# Fitting a nanobody to an EthD domain protein

How can a binder cover an oily patch while also satisfying the polar groups around it? This site, on an EthD domain-containing protein from an Actinomycetes bacterium, poses that problem: hydrophobic side chains from strands and helices lie close to charged and hydrogen-bonding ones.

The target sequence is: MTVKVHIWLRRKEGISPEDFREYWVNTHAPISRDGYEHLKGYDIHLVTKVPRDAEAPYDGLAVLTWEDRDGFGADMQSEVAKQGTDDLANFTSASGLLFVEEIPVK

The starting nanobody (VHH) is: QVQLQESGGGLEQAGDSLRLSCAASGLTAFVFYEGWFRQAPGKEREFVAYISLIDGSTYYTNSVKGRFTISRDNAKNTVYLQMNSLKPEDTAVYYCARSFSVDFSSSVESVAYWGQGTQVTVSS

This is the structural model for those sequences.
């Protein structure tokens, strides 16, 4: 069974949206992208505009995918999970993780 | 970074009770297991108990089953160890721990984050 997680992130105070993007893409994401042996997907969804200038609930969303629970479990035993978790403080002020089910309806 | 702070340690008599607390702060991603280890003088740090953040299941080392209870307050991001019927053999520094995988109950090296420790002393 596929394991898919959403990790929402809020930008750290004092960094610009462009610096948030650059750090995530060029420094943070490579930790997981290159380190997790069994990771099959990693997509970044950056919030670029919020209609009516409303407050967004987060600044970006990471979508990570493993093909099965065994690969997910093995990767969680590696040092990569700690490295990625610890790195969040360098560019985020808050985050949360959700296990999700992807249901294609179109 | 994740920071863990234990509290509630102290000096007790055999047969008494004590409750340890561990409050967590900081940014987390894949932390799904919380637990307690202890280290007696001259001994290696040993597993005591854990609780899964995924399904709430608990596990205890044999020497504390029926006497210790692990629980969690999700709103306070705090885990507790209720220690009843204390014995002198329970004397140790107690460390709270968090991990990404259940393997941490069999190896201290799989623990991702440690607290600073709180001393529990049980006199006969």

Numbering is sequential along each chain, not an antibody scheme. All structures and binding outcomes here are computer predictions, not measurements. Each variant is compared with its parent, the best design up to that point.

At the start, the binder's CDR1 loop lays Leu27, Phe30 and Phe32 against largely hydrophobic target surface. CDR3 rests Phe100 on a helical stretch and adds hydrogen bonds from Asp103, Tyr113 and the backbone of Ala112.

## The margins of CDR1 and CDR3

What is your call on Ala29Phe: keep, cut, or indifferent? Cut; predicted binding worsens. The binder's Ala29 only grazes the target's Thr85, Leu88 and Leu97, which might suggest a gap to fill. With phenylalanine, however, the nanobody cannot be placed reliably, so there may be too little room for a ring.

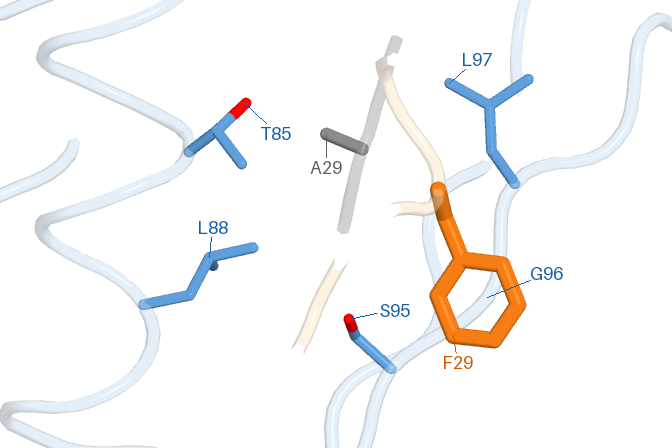
Ala29Phe near the target's Thr85, Leu88 and Leu97, with the old side chain gray, the new one orange and target residues blue. Dashes in these pictures mark polar contacts in a single prediction; a bond that most other predictions lack is treated as absent in the text.

Does the Asp103Arg variant hold on to the target more tightly? Seemingly not; its modelled grip loosens. The binder's Asp103 hydrogen-bonds to the target's Gln77, while the arginine variant has no dependable binding position. A longer side chain of opposite charge probably suits these surroundings poorly.

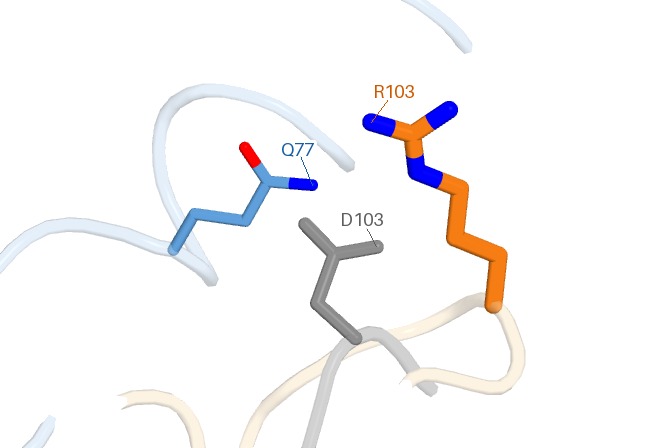
Asp103Arg, overlaid on the parent's pose, with the target's Gln77.

For binding to the target, is Tyr113Ala an upgrade or a downgrade? A predicted downgrade. The binder's Tyr113 hydrogen-bonds to the target's Asp86, which a methyl group cannot do. The variant's placement becomes uncertain, suggesting that the tyrosine helps anchor CDR3.

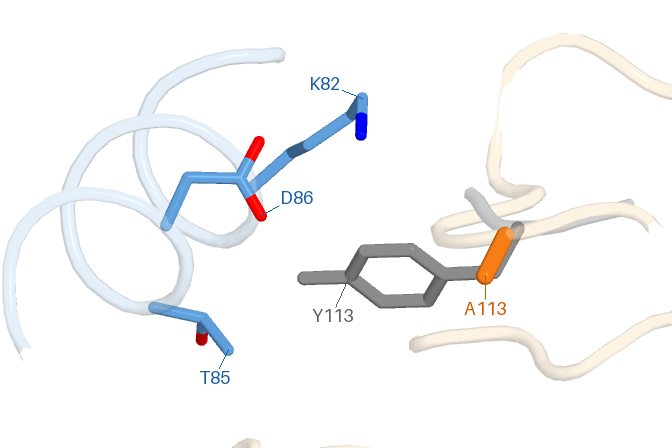
Tyr113Ala, overlaid on the parent's pose, with the target's Lys82, Thr85 and Asp86.

Does a variant combining Ala29Phe, Val31Ser and Asp103Glu gain or lose affinity? It is expected to lose affinity. The binder's Val31 has no consistent target contact, whereas Asp103 has its bond to the target's Gln77. No reliable complex emerges. Ala29Phe is unfavorable alone, so the other substitutions cannot be judged here.

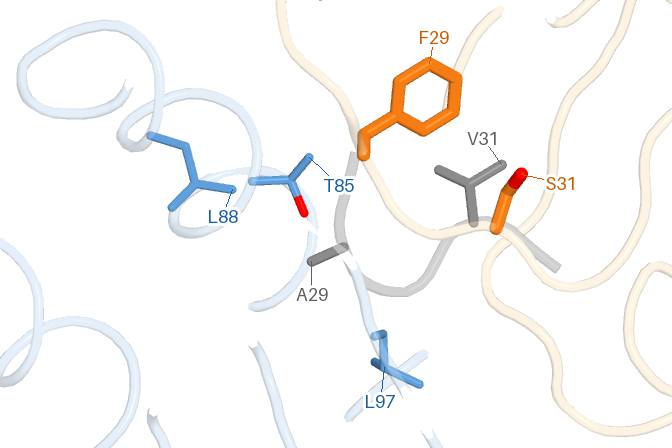
Ala29Phe and Val31Ser with the target's Thr85, Leu88 and Leu97.

## CDR1 and the target's strands

Would you keep, cut, or shrug at Leu27Ile, Phe30Trp and Ser101Ala together? Keep; predicted binding improves greatly. The binder's residue 27 retains the target's Leu88 and trades Ala89 and Ala94 for Thr92, Ser93 and Ser95. Trp30 keeps phenylalanine's contacts with Val5, Ile7, Trp66, Met76 and Leu97 and also reaches Leu64. Residue 101 only brushes Gln77, before and after.

CDR3 changes too: Val102 settles against the target's Phe72, Gly73 and Met76, while the hydrogen bonds from Asp103 to Gln77 and from Ala112 to Lys82 disappear. Better hydrophobic fit may outweigh those losses, but no single substitution can take the credit. All three carry forward in the new parent.

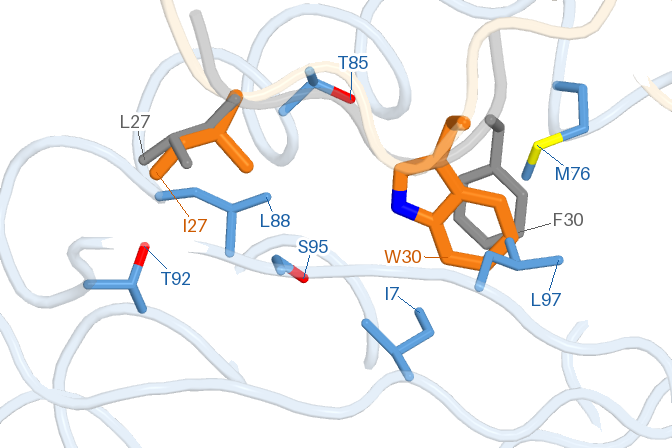
Phe30Trp and Leu27Ile with the target's Ile7, Met76, Leu88, Thr92, Ser95 and Leu97.

Does Ala29Phe tighten this parent's hold? Seemingly not; the computed grip loosens sharply. The binder's Ala29 now sits against the target's Ser95 and Gly96, and the variant again cannot be positioned with confidence. Such a close approach to a strand probably calls for a small side chain.

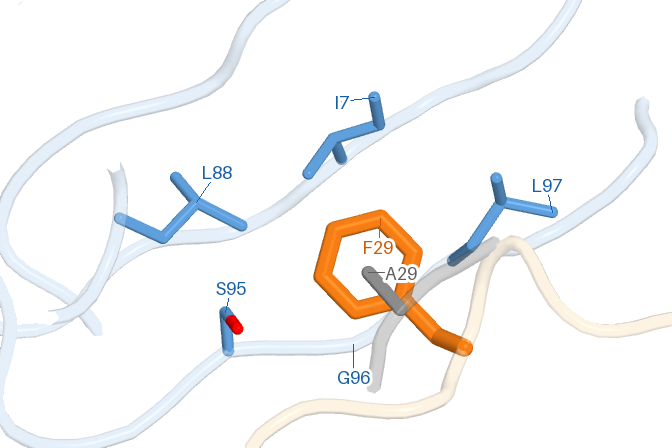
Ala29Phe with the target's Leu88, Ser95, Gly96 and Leu97.

Is Phe32Tyr an upgrade or a downgrade? A large downgrade, by prediction. The binder's Phe32 nestles among the target's Phe72, Met76, Leu97 and Phe99. Tyrosine loses Leu97, although the binder's Gln1 picks up the target's Ala89. The added hydroxyl may be costly to accommodate among oily neighbors.

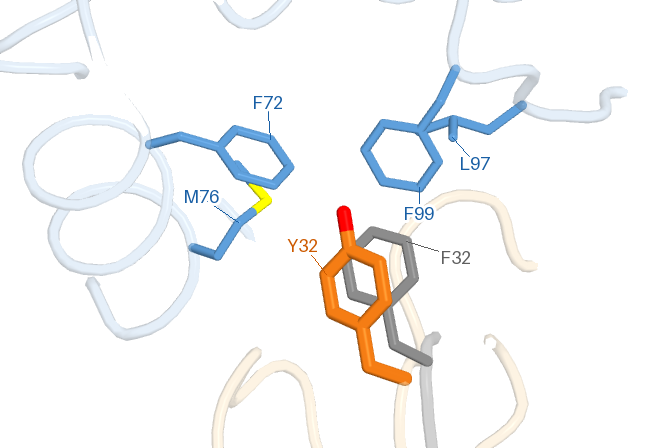
Phe32Tyr with the target's Phe72, Met76, Leu97 and Phe99.

## Around the target's Asp86 and Leu88

Can you tell whether Tyr113Glu gains or loses affinity? It loses a great deal of predicted affinity. In this parent, Tyr113 leans on the target's Lys82 as well as bonding to Asp86. The glutamate variant has no trustworthy placement. It lacks the ring and would bring a negative charge toward Asp86, both plausible penalties.

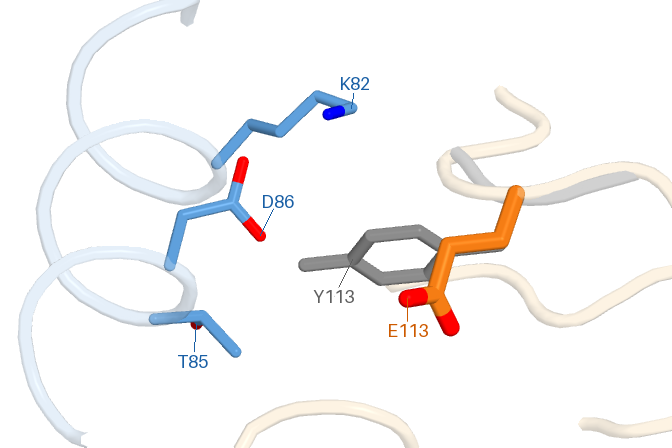
Tyr113Glu, overlaid on the parent's pose, with the target's Lys82, Thr85 and Asp86.

What about Ile27Phe: keep, cut, or indifferent? Cut; modelled binding is far worse. The binder's new ring still touches the target's Leu88 and Ser95 and adds Thr85, but gives up Thr92 and Ser93. A compact aliphatic side chain seems to fit better where the target's loop joins its strand.

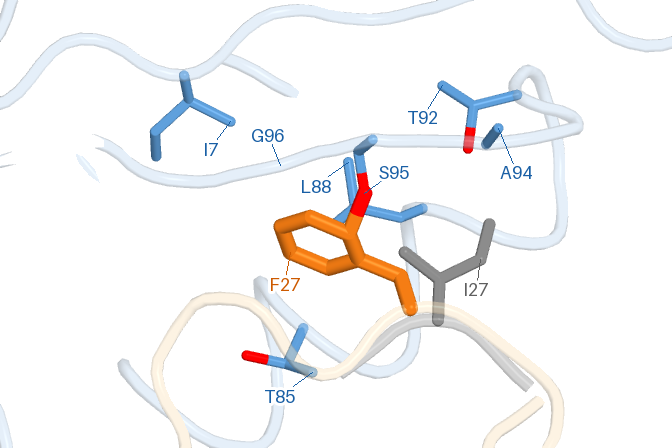
Ile27Phe with the target's Thr85, Leu88, Thr92 and Ser95.

Does the Tyr113Arg variant hold on more tightly? Seemingly not; its predicted grip is much looser. Arginine could in principle pair with the target's Asp86, but it would also lie near the positive Lys82, and no convincing complex forms. Taken with alanine and glutamate, this suggests that the position needs tyrosine's combination of ring and neutral hydrogen-bond donor.

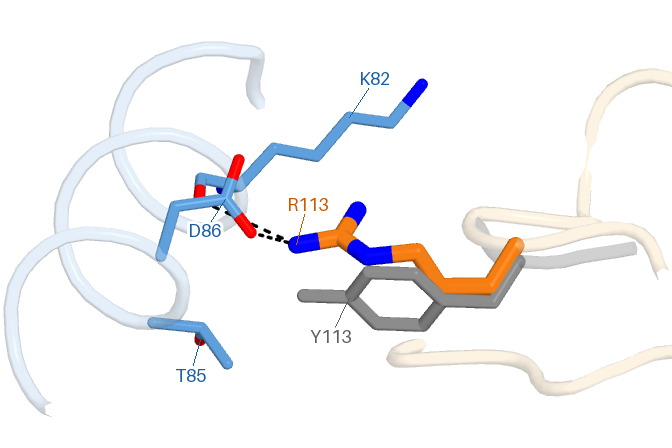
Tyr113Arg with the target's Lys82, Thr85 and Asp86.

Are Ile27Leu, Ala29Phe and Ala101Ser together an upgrade or a downgrade? A steep computed downgrade. The binder's Ile27 and Ala29 both meet the target around Ser95 in the parent, while Ala101 hardly reaches Gln77. The variant's position is unresolved. Ala29Phe alone could account for that, so we learn little about the two reversions.

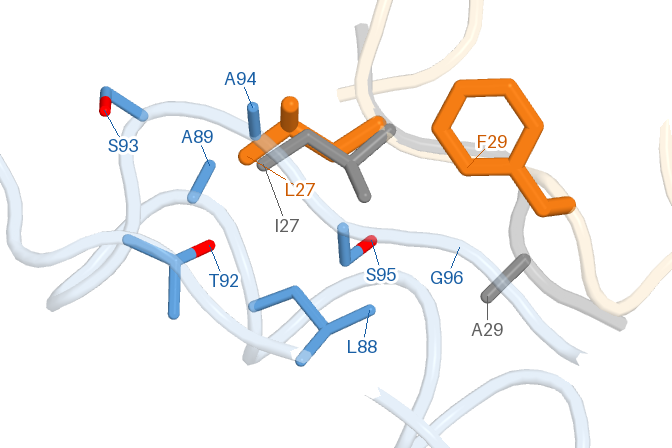
Ile27Leu and Ala29Phe with the target's Leu88, Thr92, Ser93, Ser95 and Gly96.

## CDR3 beside the target's Arg69

Does Asp103Ser gain or lose affinity? It is predicted to lose affinity. In the current parent, the binder's Asp103 forms a salt bridge with the target's Arg69. Serine, shorter and uncharged, makes no lasting contact, so the missing charge pair is the likely cause.

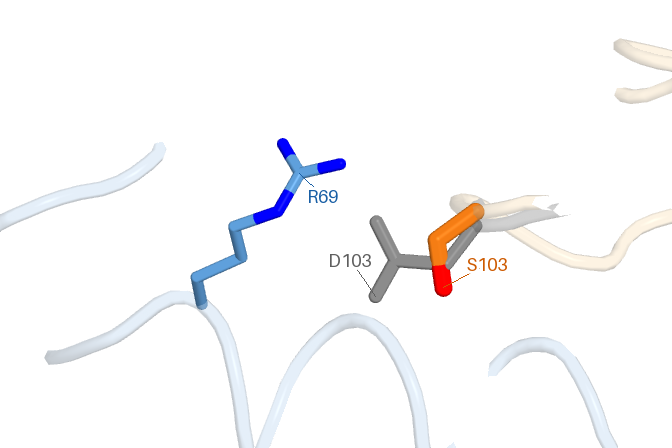
Asp103Ser with the target's Arg69.

And your call on Asp103Gln: keep, cut, or indifferent? Cut; expected binding falls a long way. Glutamine also finds no steady partner in place of Arg69. In addition, the binder's Phe32 loses the target's Met76, and Val102 loses Gly73. That wider disturbance may explain why it costs more than serine.

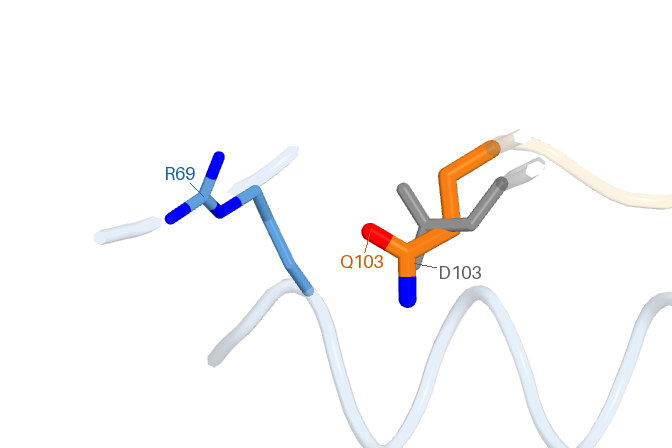
Asp103Gln with the target's Arg69.

## The surface around the target's Met76

Does a variant with Ile27Leu, Trp30Phe and Phe100Leu hold on more tightly? Seemingly not; its modelled grip weakens greatly. The binder's Leu27 trades the target's Ser95 for Ala94, and Phe30 lets go of Val5, Leu64 and Trp66. Phe100 spans Met76, Ala81, Lys82 and Thr85, but leucine reaches only Ala81. Thinner packing is a plausible cause, though the blame cannot be divided.

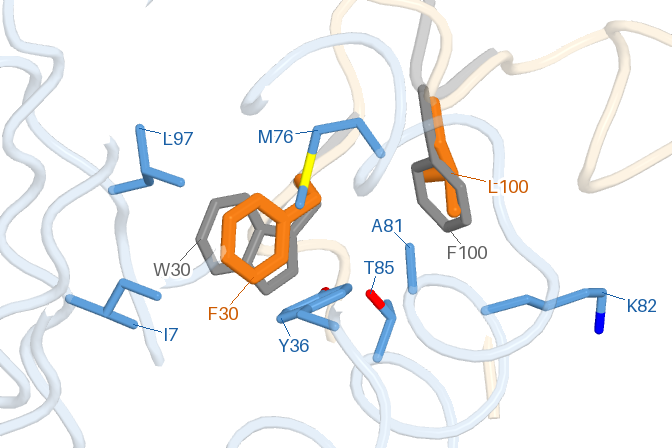
Trp30Phe and Phe100Leu with the target's Ile7, Met76, Ala81, Lys82, Thr85 and Leu97.

Is Trp30Asn an upgrade or a downgrade? A predicted upgrade, and it becomes the parent. The binder's Asn30 gives up the target's Val5, Ile7, Leu64, Trp66 and Leu97, keeps Met76, and hydrogen-bonds to Thr85. Meanwhile, Ile27 exchanges Thr92 for Ala89, and Val102 leaves Met76. The new bond may compensate, but the contacts do not fully explain why shedding so much hydrophobic surface helps.

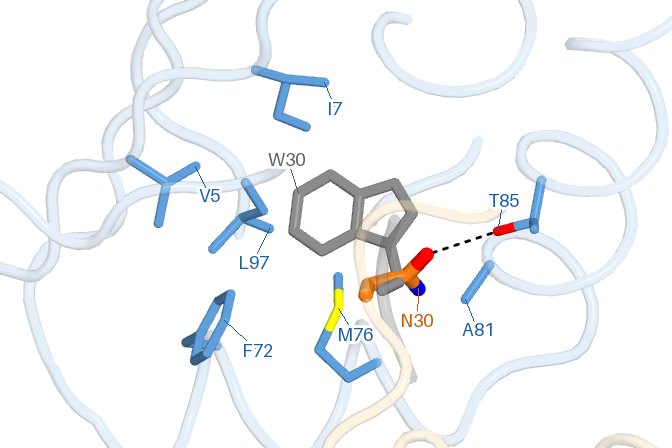
Trp30Asn with the target's Val5, Ile7, Met76, Thr85 and Leu97.

Do Tyr33Ala, Val102Leu and Ala112His together gain or lose affinity? They lose computed affinity. The binder's residue 33 has no persistent target contact in either form. Leu102 keeps the target's Phe72 but swaps Gly73 for Arg69. His112 rests on Gln77, whereas alanine only skims Lys82, and Ile27 returns from Ala89 to Thr92. These exchanges point to no clear culprit.

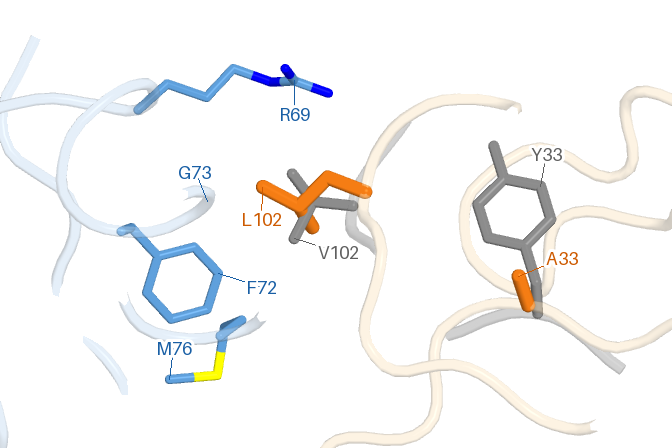
Val102Leu and Tyr33Ala with the target's Arg69, Phe72, Gly73 and Met76.

Would you keep, cut, or shrug at Phe32Gly, Ser110Thr and Tyr113Arg together? Cut; predicted binding is far poorer, and the nanobody's placement is uncertain. Glycine removes the binder's ring from the target's Phe72, Met76, Leu97 and Phe99, while arginine replaces the tyrosine that meets Lys82 and Asp86. Ser110 only grazes Gln77 in the parent. Either aromatic loss could be responsible, and the threonine's effect is unknown.

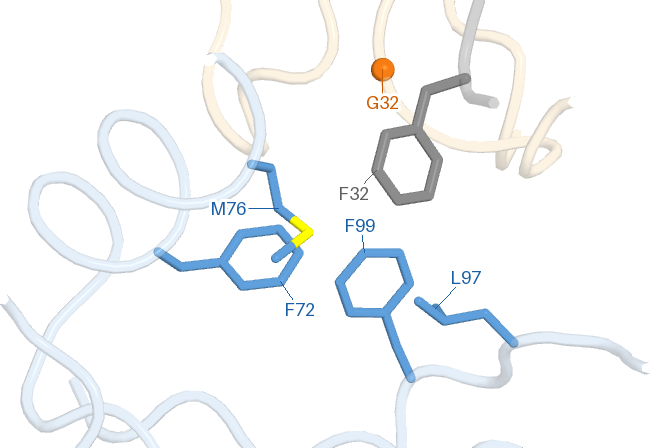
Phe32Gly with the target's Phe72, Met76, Leu97 and Phe99.

## What the target asks of a binder

The best design overall is the Trp30Asn variant, which differs from the start by Leu27Ile, Phe30Asn and Ser101Ala. It is predicted to bind far better than the starting nanobody, and its interface is modelled with confidence.

Its sequence is: QVQLQESGGGLEQAGDSLRLSCAASGITANVFYEGWFRQAPGKEREFVAYISLIDGSTYYTNSVKGRFTISRDNAKNTVYLQMNSLKPEDTAVYYCARSFAVDFSSSVESVAYWGQGTQVTVSS

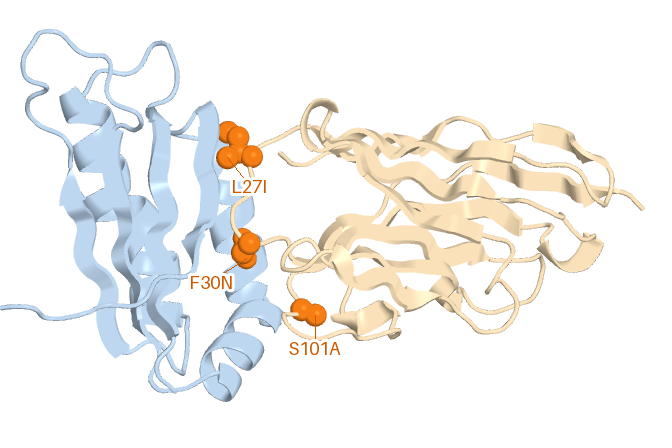
The final complex, with the target pale blue, the binder pale orange and side chains that differ from the start as orange spheres.

In CDR1, the predictions favor isoleucine at 27 against the target's Leu88 and the neighboring strand, a small residue at 29 beside Gly96, and phenylalanine at 32 among Phe72, Met76, Leu97 and Phe99. At 30, they prefer asparagine, bonded to Thr85, over tryptophan. The binder's Ile54, in CDR2, also touches the target's Phe99.

In CDR3, they favor aspartate at 103 opposite the target's Arg69 and tyrosine at 113 across Lys82 and Asp86. Phe100 and Val102 supply packing against the target's helices, although neither is tested alone.

The predictions argue against phenylalanine at binder positions 27 and 29, a hydroxyl on the ring at 32, losing the negative charge at 103, and replacing Tyr113 with a small or charged side chain.